# Designing a nanobody against a bacterial UPF0033 domain-containing protein

The target is a bacterial UPF0033 domain-containing protein, possibly a single domain of it.

Target sequence: MKTQVDACGLSCPQPVLLAMRAMEKAGSGSIEILVDNEASRENVSRAARAKGWAVSVHELDGNKCRLELSK

Starting nanobody, numbered sequentially along the chain: QVQLQESGGGLVQAGGSLRLSCAASGGTSSIDLMAWFRQAPGKAREFAAGIMIRTGMTDYEDSVKGRFTISRDNAKNTMYLQMNSLKPEDTAVYYCAAVVRRVYYVRLPEGEYNYWGKGTQVTVSS

The two are predicted to dock like this:
């Protein structure tokens, strides 16, 4: 089961907070998070890796980026 | 303020297909999330598929994943559910639902949805 989070349109720190809540709720598995700016991409990636999740980054149109977190 | 009207239900043999439509009217520009729920006889109403209106991000209940496809036509304010490889256990009343506040998860509990359609019956015979 993959958790689907849409964090587009949010400024720091909201995308990271949504990602951390999703990781805590899931414990392990797969999470997909959409962000729409570079700061969110970097900060969510850093937070996920600090919690032991692998991060895959897929760039999309309109400065959007899909982050796939897996543990 | 938002009104949802489902259509496309009916009787179909197992293995068959149906396409459901949900037409939204009223204050539709504030809709953030739309979903299909279904209620089988004697059971609770359960999430089947959802779609974020702004981004198109989708989620599906495991039992329908790969068989059902949710989509939207924002110009027509209409959401669709393409149901393929139907099984008798898919028999249910299918409800369109919408959220008119900002949300961040594609799948939300039933109580989070602000507006509901009246439902359309789907019956799958063996």
């Amino acid at each position: 089961m993959k958790t689907q989070v849409d964090a587009c349109g949010l400024s720091c720190p909201q995308p990271v907070l949504l990602a951390m809540r999703a990781m805590e709720k899931a414990g392990s598995g797969s999470i997909e998070i959409l962000v729409d700016n570079e700061a969110s991409r970097e900060n969510v990636s850093r937070a996920a890796r600090a919690k032991g999740w692998a991060v895959s980054v897929h760039e999309l149109d309109g400065n959007k980026c899909r982050l796939e977190l897996s543990k | 303020q938002v009104q949802l009207q489902e259509s496309g239900g009916g009787l179909v043999q197992a293995g068959g297909s149906l396409r459901l439509s949900c037409a939204a009217s009223g204050g539709t520009s504030s809709i953030d999330l739309m979903a299909w729920f279904r209620q089988a006889p004697g059971k609770a109403r359960e999430f089947a598929a959802g779609i974020m209106i702004r981004t198109g991000m989708t989620d599906y209940e495991d039992s329908v994943k790969g068989r059902f496809t949710i989509s939207r036509d924002n110009a027509k304010n209409t959401m669709y559910l393409q149901m393929n490889s139907l099984k008798p256990e898919d028999t249910a009343v299918y409800y369109c639902a919408a959220v008119v506040r900002r949300v961040y998860y594609v799948r939300l509990p039933e109580g989070e949805y602000n507006y509901w359609g009246k439902g359309t019956q789907v019956t799958v015979s063996s």

No experimental measurements were used; all structures and binding effects here are computational predictions.

## The CDR2 loop and CDR3 position 104

Round 1 applies D59K/Y104L to the nanobody, reversing a charge in CDR2 and replacing an aromatic ring in CDR3 with a smaller aliphatic group. Neither old residue has known contacts, because the starting design cannot be placed reliably on the target. The variant comes out behind in the prediction. Its placement is also uncertain, and the two swaps cannot be judged separately. The starting design remains the parent sequence, the best so far and the basis for the next round.

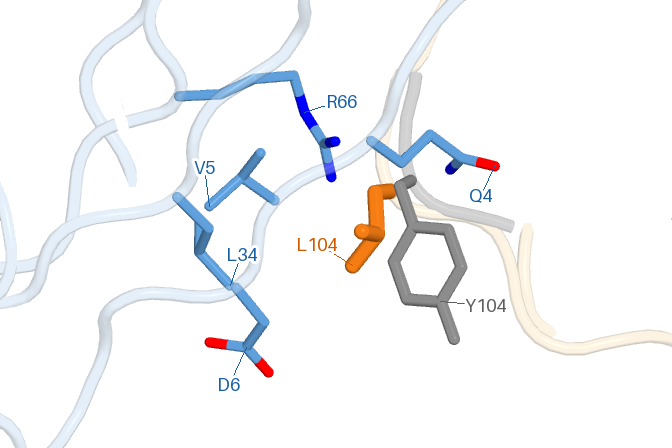
Y104L near target Q4, V5, D6, L34 and R66, with the old binder laid onto the new pose; in close-ups the old side chain is gray, the new one orange and target residues blue. The close-ups each come from a single predicted structure, whose polar contacts are dashed; a bond that most other predictions lack is treated as absent in the text.

Round 2 tries M52R in CDR2, where the methionine has no established partner. The prediction puts this variant behind the parent sequence, and it too lacks a dependable pose. Arginine keeps a long, flexible chain but ends in a charge, which may be unwelcome here, though there are no contacts to test that idea against.

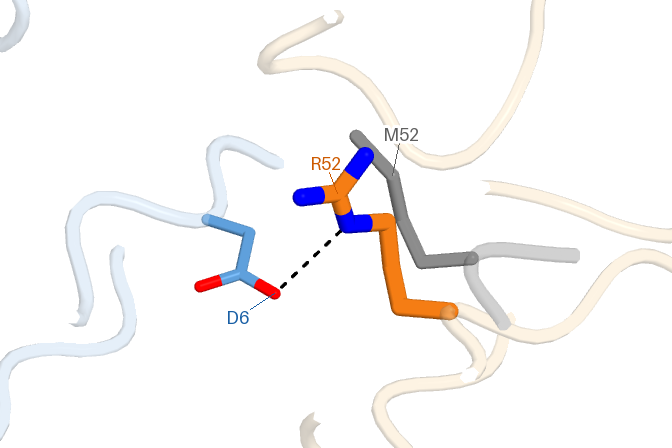
M52R, shown with target D6.

In round 3, T55W/M57R enlarges two CDR2 residues whose contacts are likewise unknown. The pair comes out behind in the prediction, with no settled binding mode. Either the bulk of tryptophan or the charge of arginine could be responsible.

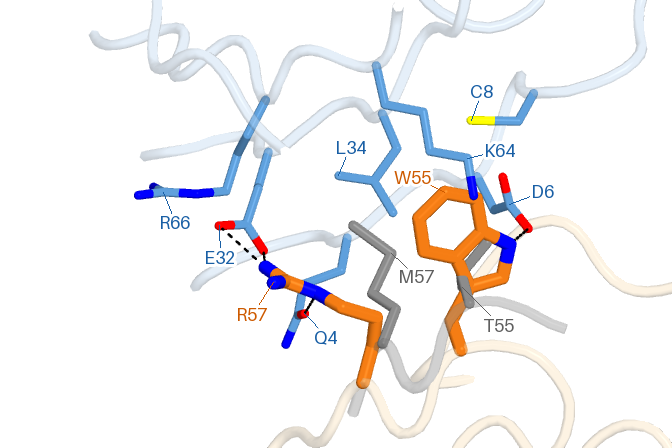
T55W/M57R, shown with target Q4, D6, C8, E32, L34, K64 and R66.

Round 4 returns to CDR3 with Y104I alone, removing a tyrosine that cannot yet be assigned a partner. Isoleucine falls behind in the prediction, and the complex stays ill defined. Both aliphatic replacements have now appeared in losing designs, which suggests that the broad ring or its hydroxyl is useful, although only this round isolates the position.

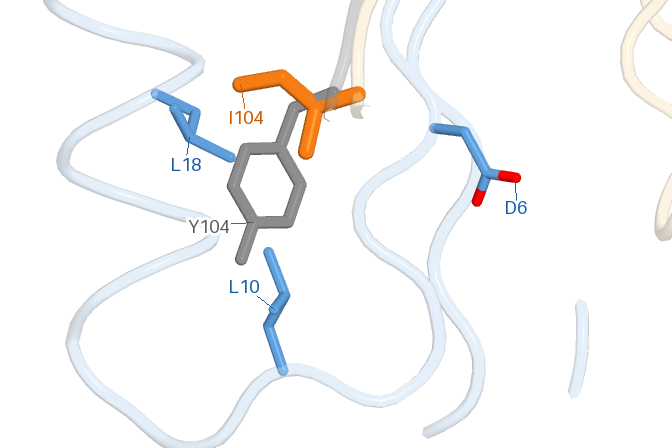
Y104I, shown with target D6, L10 and L18.

Round 5 makes the conservative CDR2 swap M57L, again at a residue with no trustworthy contacts. In the prediction it comes out behind, and the nanobody still has no clear place on the target. Leucine is hydrophobic like methionine, but shorter and branched. Reach or flexibility may therefore matter here along with hydrophobicity.

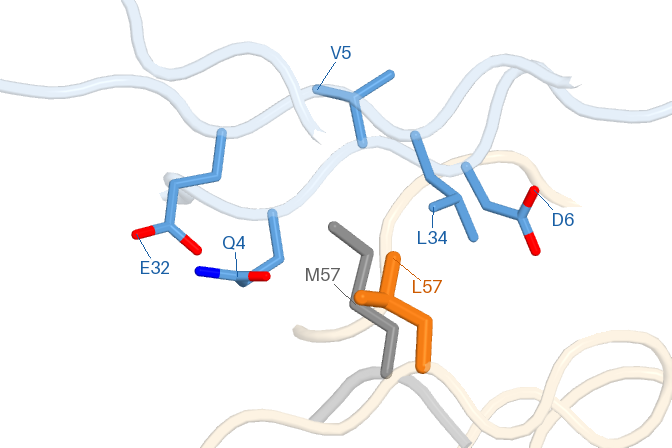
M57L, shown with target Q4, V5, D6, E32 and L34.

## The 102–106 stretch of CDR3 and accompanying CDR2 positions

Round 6 reverses a CDR3 charge with R102E. What the arginine touches in the parent sequence is unresolved. The glutamate variant ends up behind in the prediction, with an equally doubtful pose. The swap shortens the side chain and replaces hydrogen-bond donors with acceptors, so charge is only one of several possible causes.

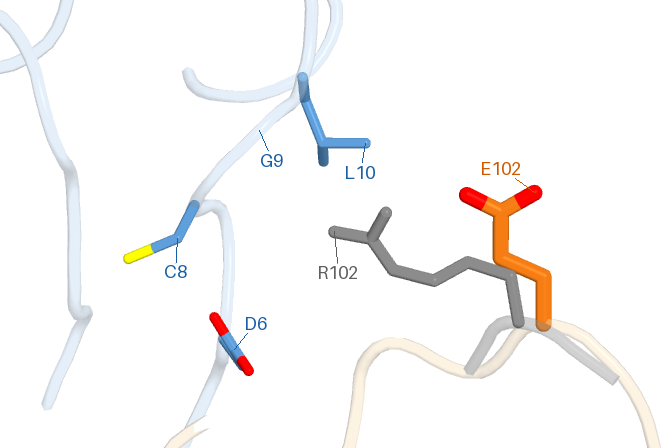
R102E, shown with target D6, C8, G9 and L10.

Y105N, in round 7, exchanges another CDR3 tyrosine of undetermined contacts for a small polar amide. The parent sequence stays ahead in the prediction. No reliable interface emerges to explain this, but asparagine offers much less surface for packing than a tyrosine ring does.

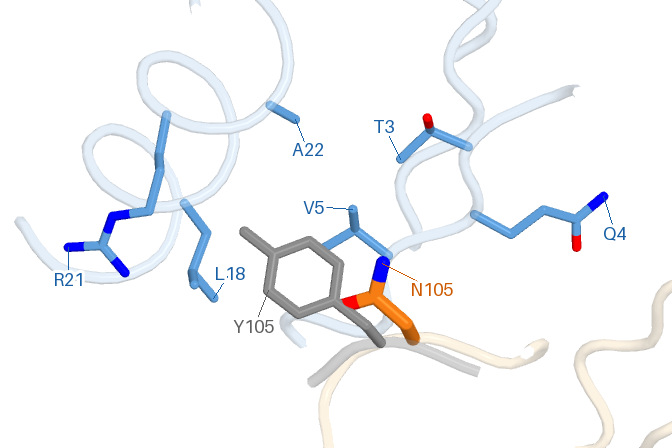
Y105N, shown with target T3, Q4, V5, L18, R21 and A22.

Round 8 combines M57K in CDR2 with Y104L in CDR3, two positions whose partners remain uncertain. This combination comes out behind in the prediction and cannot be docked with confidence. Other swaps at each position have already lost ground on their own, so either change, or both, could account for the result.

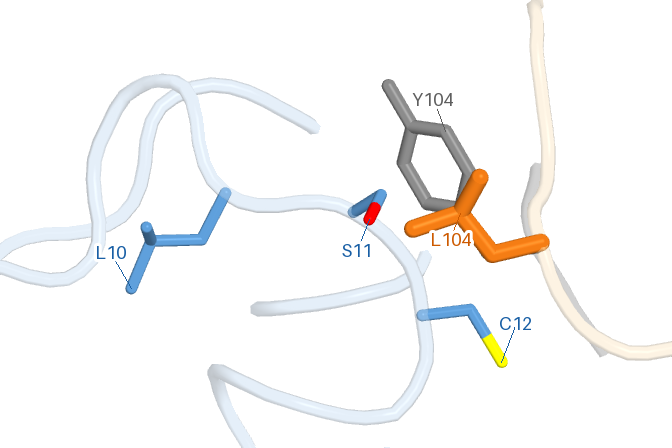
Y104L near target L10, S11 and C12, with the old binder laid onto the new pose.

In round 9, T58D/Y105H adds an acid to CDR2 and a smaller, more polar ring to CDR3. Neither the threonine nor the tyrosine has a defined contact beforehand. The prediction leaves the pair behind the parent sequence. The pose is still unclear, and the loss cannot be assigned to one swap.

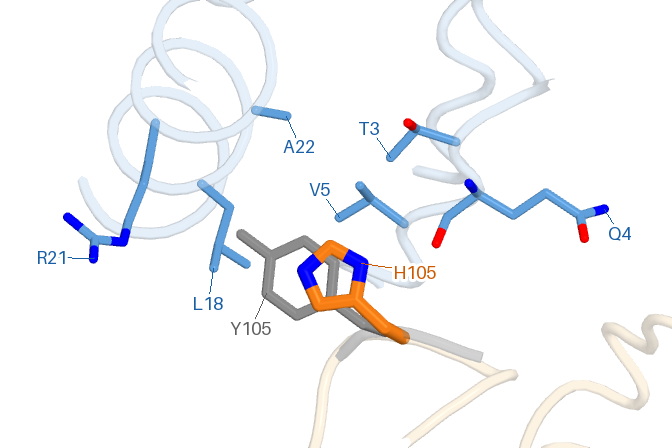
Y105H, shown with target T3, Q4, V5, L18, R21 and A22.

Round 10 lengthens a CDR3 side chain by one carbon with V106L, replacing a valine that has no known partner. The variant comes out ahead in the prediction and becomes the parent sequence. The complex now has a credible pose, in which nanobody L106 packs against target Q4 and forms a backbone-to-backbone hydrogen bond with it.

Q4 lies in a target strand, and an exposed strand edge offers backbone groups for this kind of pairing. Valine has the same backbone groups as leucine, so the advantage presumably comes from side-chain shape. Leucine branches farther from the main chain and may lie more comfortably along the glutamine, helping to hold the loop in register.

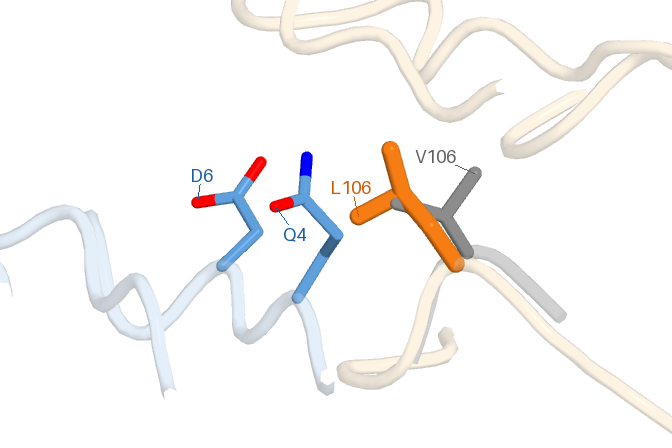
V106L, shown with target Q4 and D6.

Round 11 changes two CDR3 residues with R102K/L106F. In the parent sequence, R102 hydrogen-bonds to the backbone of target C8, in a loop, while L106 makes its backbone bond and packing contact with target Q4. The variant comes out far behind in the prediction, and the well-defined pose disappears. Lysine keeps the positive charge but lacks arginine's flat array of donors, and phenylalanine may be too large for the space beside Q4. Both explanations are plausible, and this round cannot separate them.

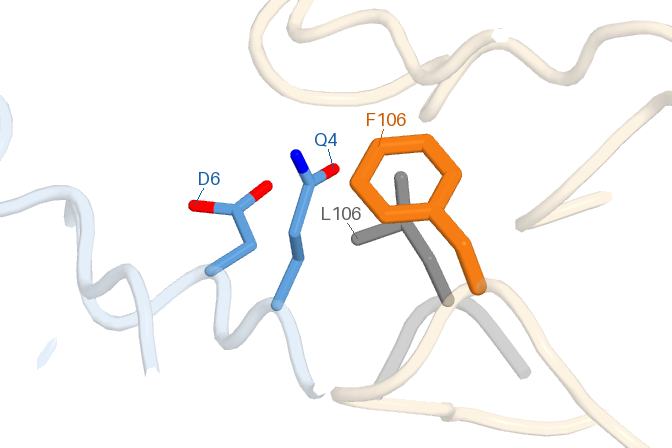
L106F, shown with target Q4 and D6.

## CDR1 and CDR2

Round 12 tests D32Y in CDR1, where the aspartate makes no persistent contact with the target. Tyrosine comes out ahead in the prediction and joins L106 in the parent sequence. It makes no lasting contact either, and a backbone hydrogen bond from nanobody T58 to target Q4 is lost. The contacts do not explain the gain. An indirect effect on loop shape or overall charge is possible.

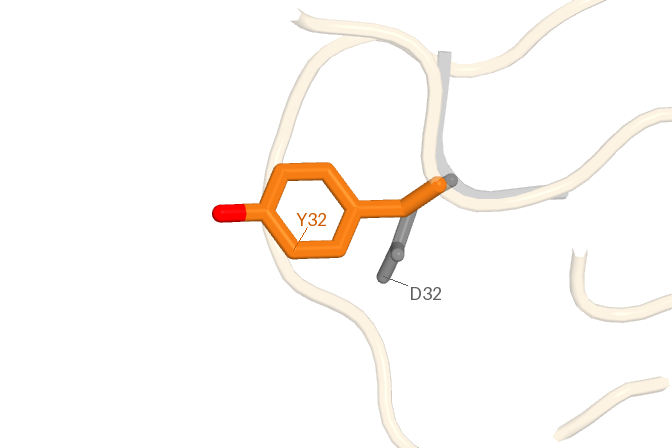
D32Y, with no target residue close enough to be drawn.

Round 13 makes D59S in CDR2, replacing an aspartate that rests against target Q4. The prediction puts this variant far ahead, and the swap is carried forward. Nanobody S59 now hydrogen-bonds to Q4, and the neighbouring T58 regains its backbone bond to the same residue. Elsewhere, nanobody T55 picks up packing against target K64, and nanobody Y105 gains a contact with target T3 while losing one with L18, in a target helix.

A small, neutral hydroxyl can donate or accept a hydrogen bond, and it costs less to shield from water than a carboxylate. Serine probably lets CDR2 settle more favorably around Q4. This reading also fits the loss in round 1 with long, charged lysine, although a second swap was present there.

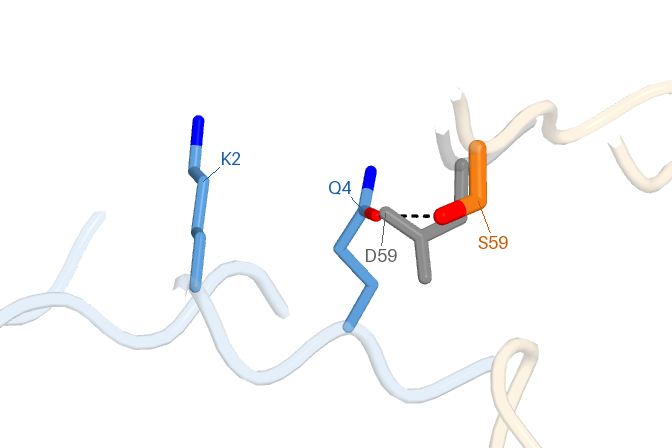
D59S, shown with target K2 and Q4.

## Loop residues along the target's N-terminal strand

Round 14 tries Y105H on its own. In the current parent sequence, this CDR3 tyrosine lies against target T3 and V5. Histidine comes out behind in the prediction. It keeps the V5 contact but loses T3, and nanobody R102 also loses a hydrogen bond to the backbone of target D6. The smaller ring seems to cover less of the strand and may let the loop shift. A need for a large ring would agree with the earlier results for Y105N and T58D/Y105H.

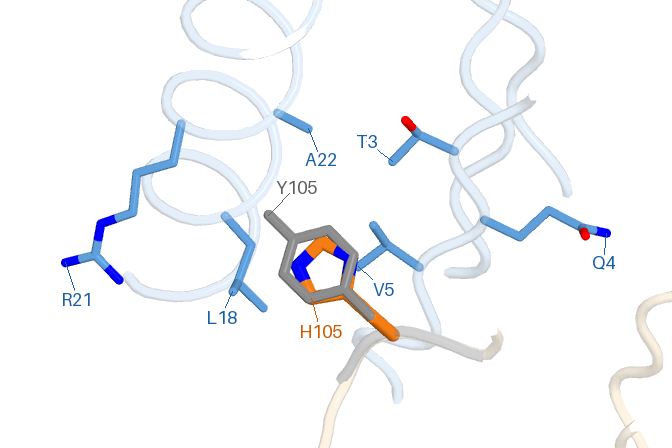
Y105H, shown with target T3, Q4, V5, L18, R21 and A22.

Round 15 introduces L106S in CDR3, at the leucine that packs against target Q4 and pairs with its backbone. The serine variant drops far behind in the prediction and can no longer be placed reliably. Serine could form the same backbone bond in principle, so that bond probably depends on support from the side chain. Leucine is favored over both valine and serine in single swaps, and phenylalanine appeared in a much poorer double variant. Together these results suggest a fairly narrow preference for size and shape.

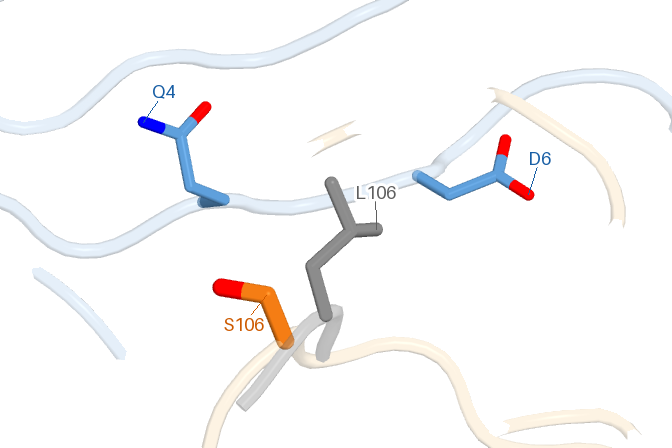
L106S, shown with target Q4 and D6.

Round 16 pairs T55S in CDR2 with L108I in CDR3. Nanobody T55 hydrogen-bonds to target D6 and packs against D6, C8, L34 and K64, whereas L108 has no consistent contact with the target. The pair comes out ahead in the prediction, and both swaps are kept. S55 retains the hydrogen bond to D6 and the packing against C8 but gives up the other packing contacts. I108, like the leucine before it, has no steady partner.

The hydroxyl at position 55 thus appears more important than threonine's methyl group. Removing the methyl might ease crowding, or isoleucine might adjust CDR3 from outside the interface. The contacts alone do not account for the gain, and neither swap can be credited separately.

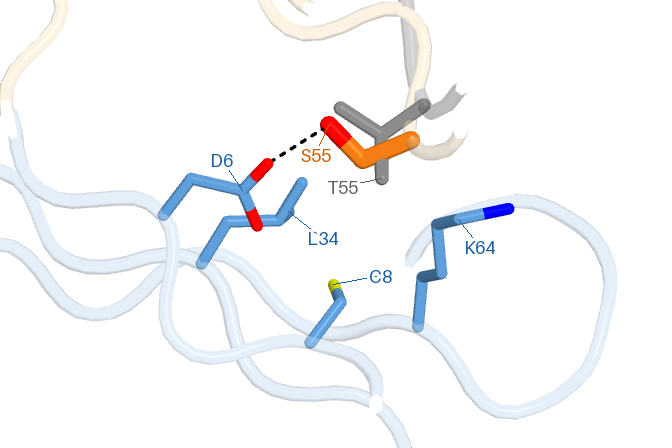
T55S, shown with target D6, C8, L34 and K64.

## The complete interface

The best design overall carries D32Y/T55S/D59S/V106L/L108I. It comes out far ahead of the starting nanobody in the prediction, and its interface is modelled with confidence.

Final sequence: QVQLQESGGGLVQAGGSLRLSCAASGGTSSIYLMAWFRQAPGKAREFAAGIMIRSGMTSYEDSVKGRFTISRDNAKNTMYLQMNSLKPEDTAVYYCAAVVRRVYYLRIPEGEYNYWGKGTQVTVSS

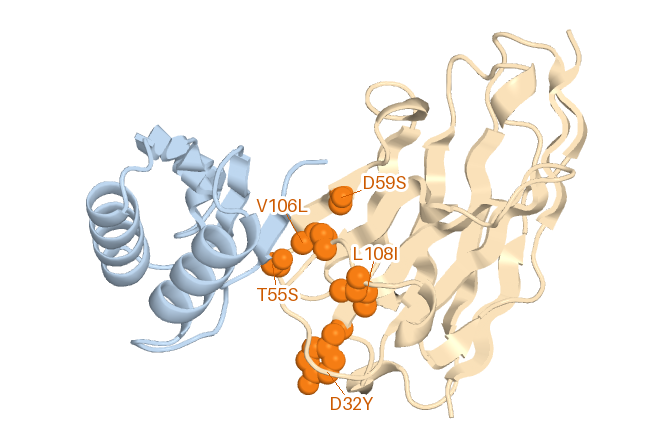
The whole final complex, with the target in pale blue, the binder in pale orange and the side chains that differ from the start as orange spheres.

## What this target wants from a binder

The predictions favor a binder that engages the target's N-terminal strand, especially Q4 and D6, with both CDR2 and CDR3. In CDR3, Y104 pairs backbone to backbone with target D6, and L106 does the same with target Q4. Leucine is the preferred side chain at 106, and tyrosine at both 104 and 105. Y104 packs against target L10 and L18, while Y105 covers T3 and V5. At either end of this stretch, nanobody R102 hydrogen-bonds to the backbone of target C8, and R107, which was never varied, rests on target M1.

In CDR2, the predictions favor small hydroxyl side chains for the polar contacts, with S59 bonding to target Q4 and S55 to target D6. The backbone of T58 adds another bond to Q4. Flexible methionines supply the packing, M52 against target D6 and M57 across Q4, V5, D6, E32 and L34. Y32 and I108 belong to the favored sequence but have no steady interface role.

The changes to avoid, on these predictions, are shrinking either CDR3 tyrosine, putting serine or valine at 106, keeping aspartate at 59, and making R102E, M52R or M57L. The last three were tested only while the pose was uncertain, so their structural explanations remain tentative. Tryptophan at 55, a positive charge at 57 or 59, aspartate at 58, lysine at 102 and phenylalanine at 106 also warrant caution, though each was tried only alongside another swap.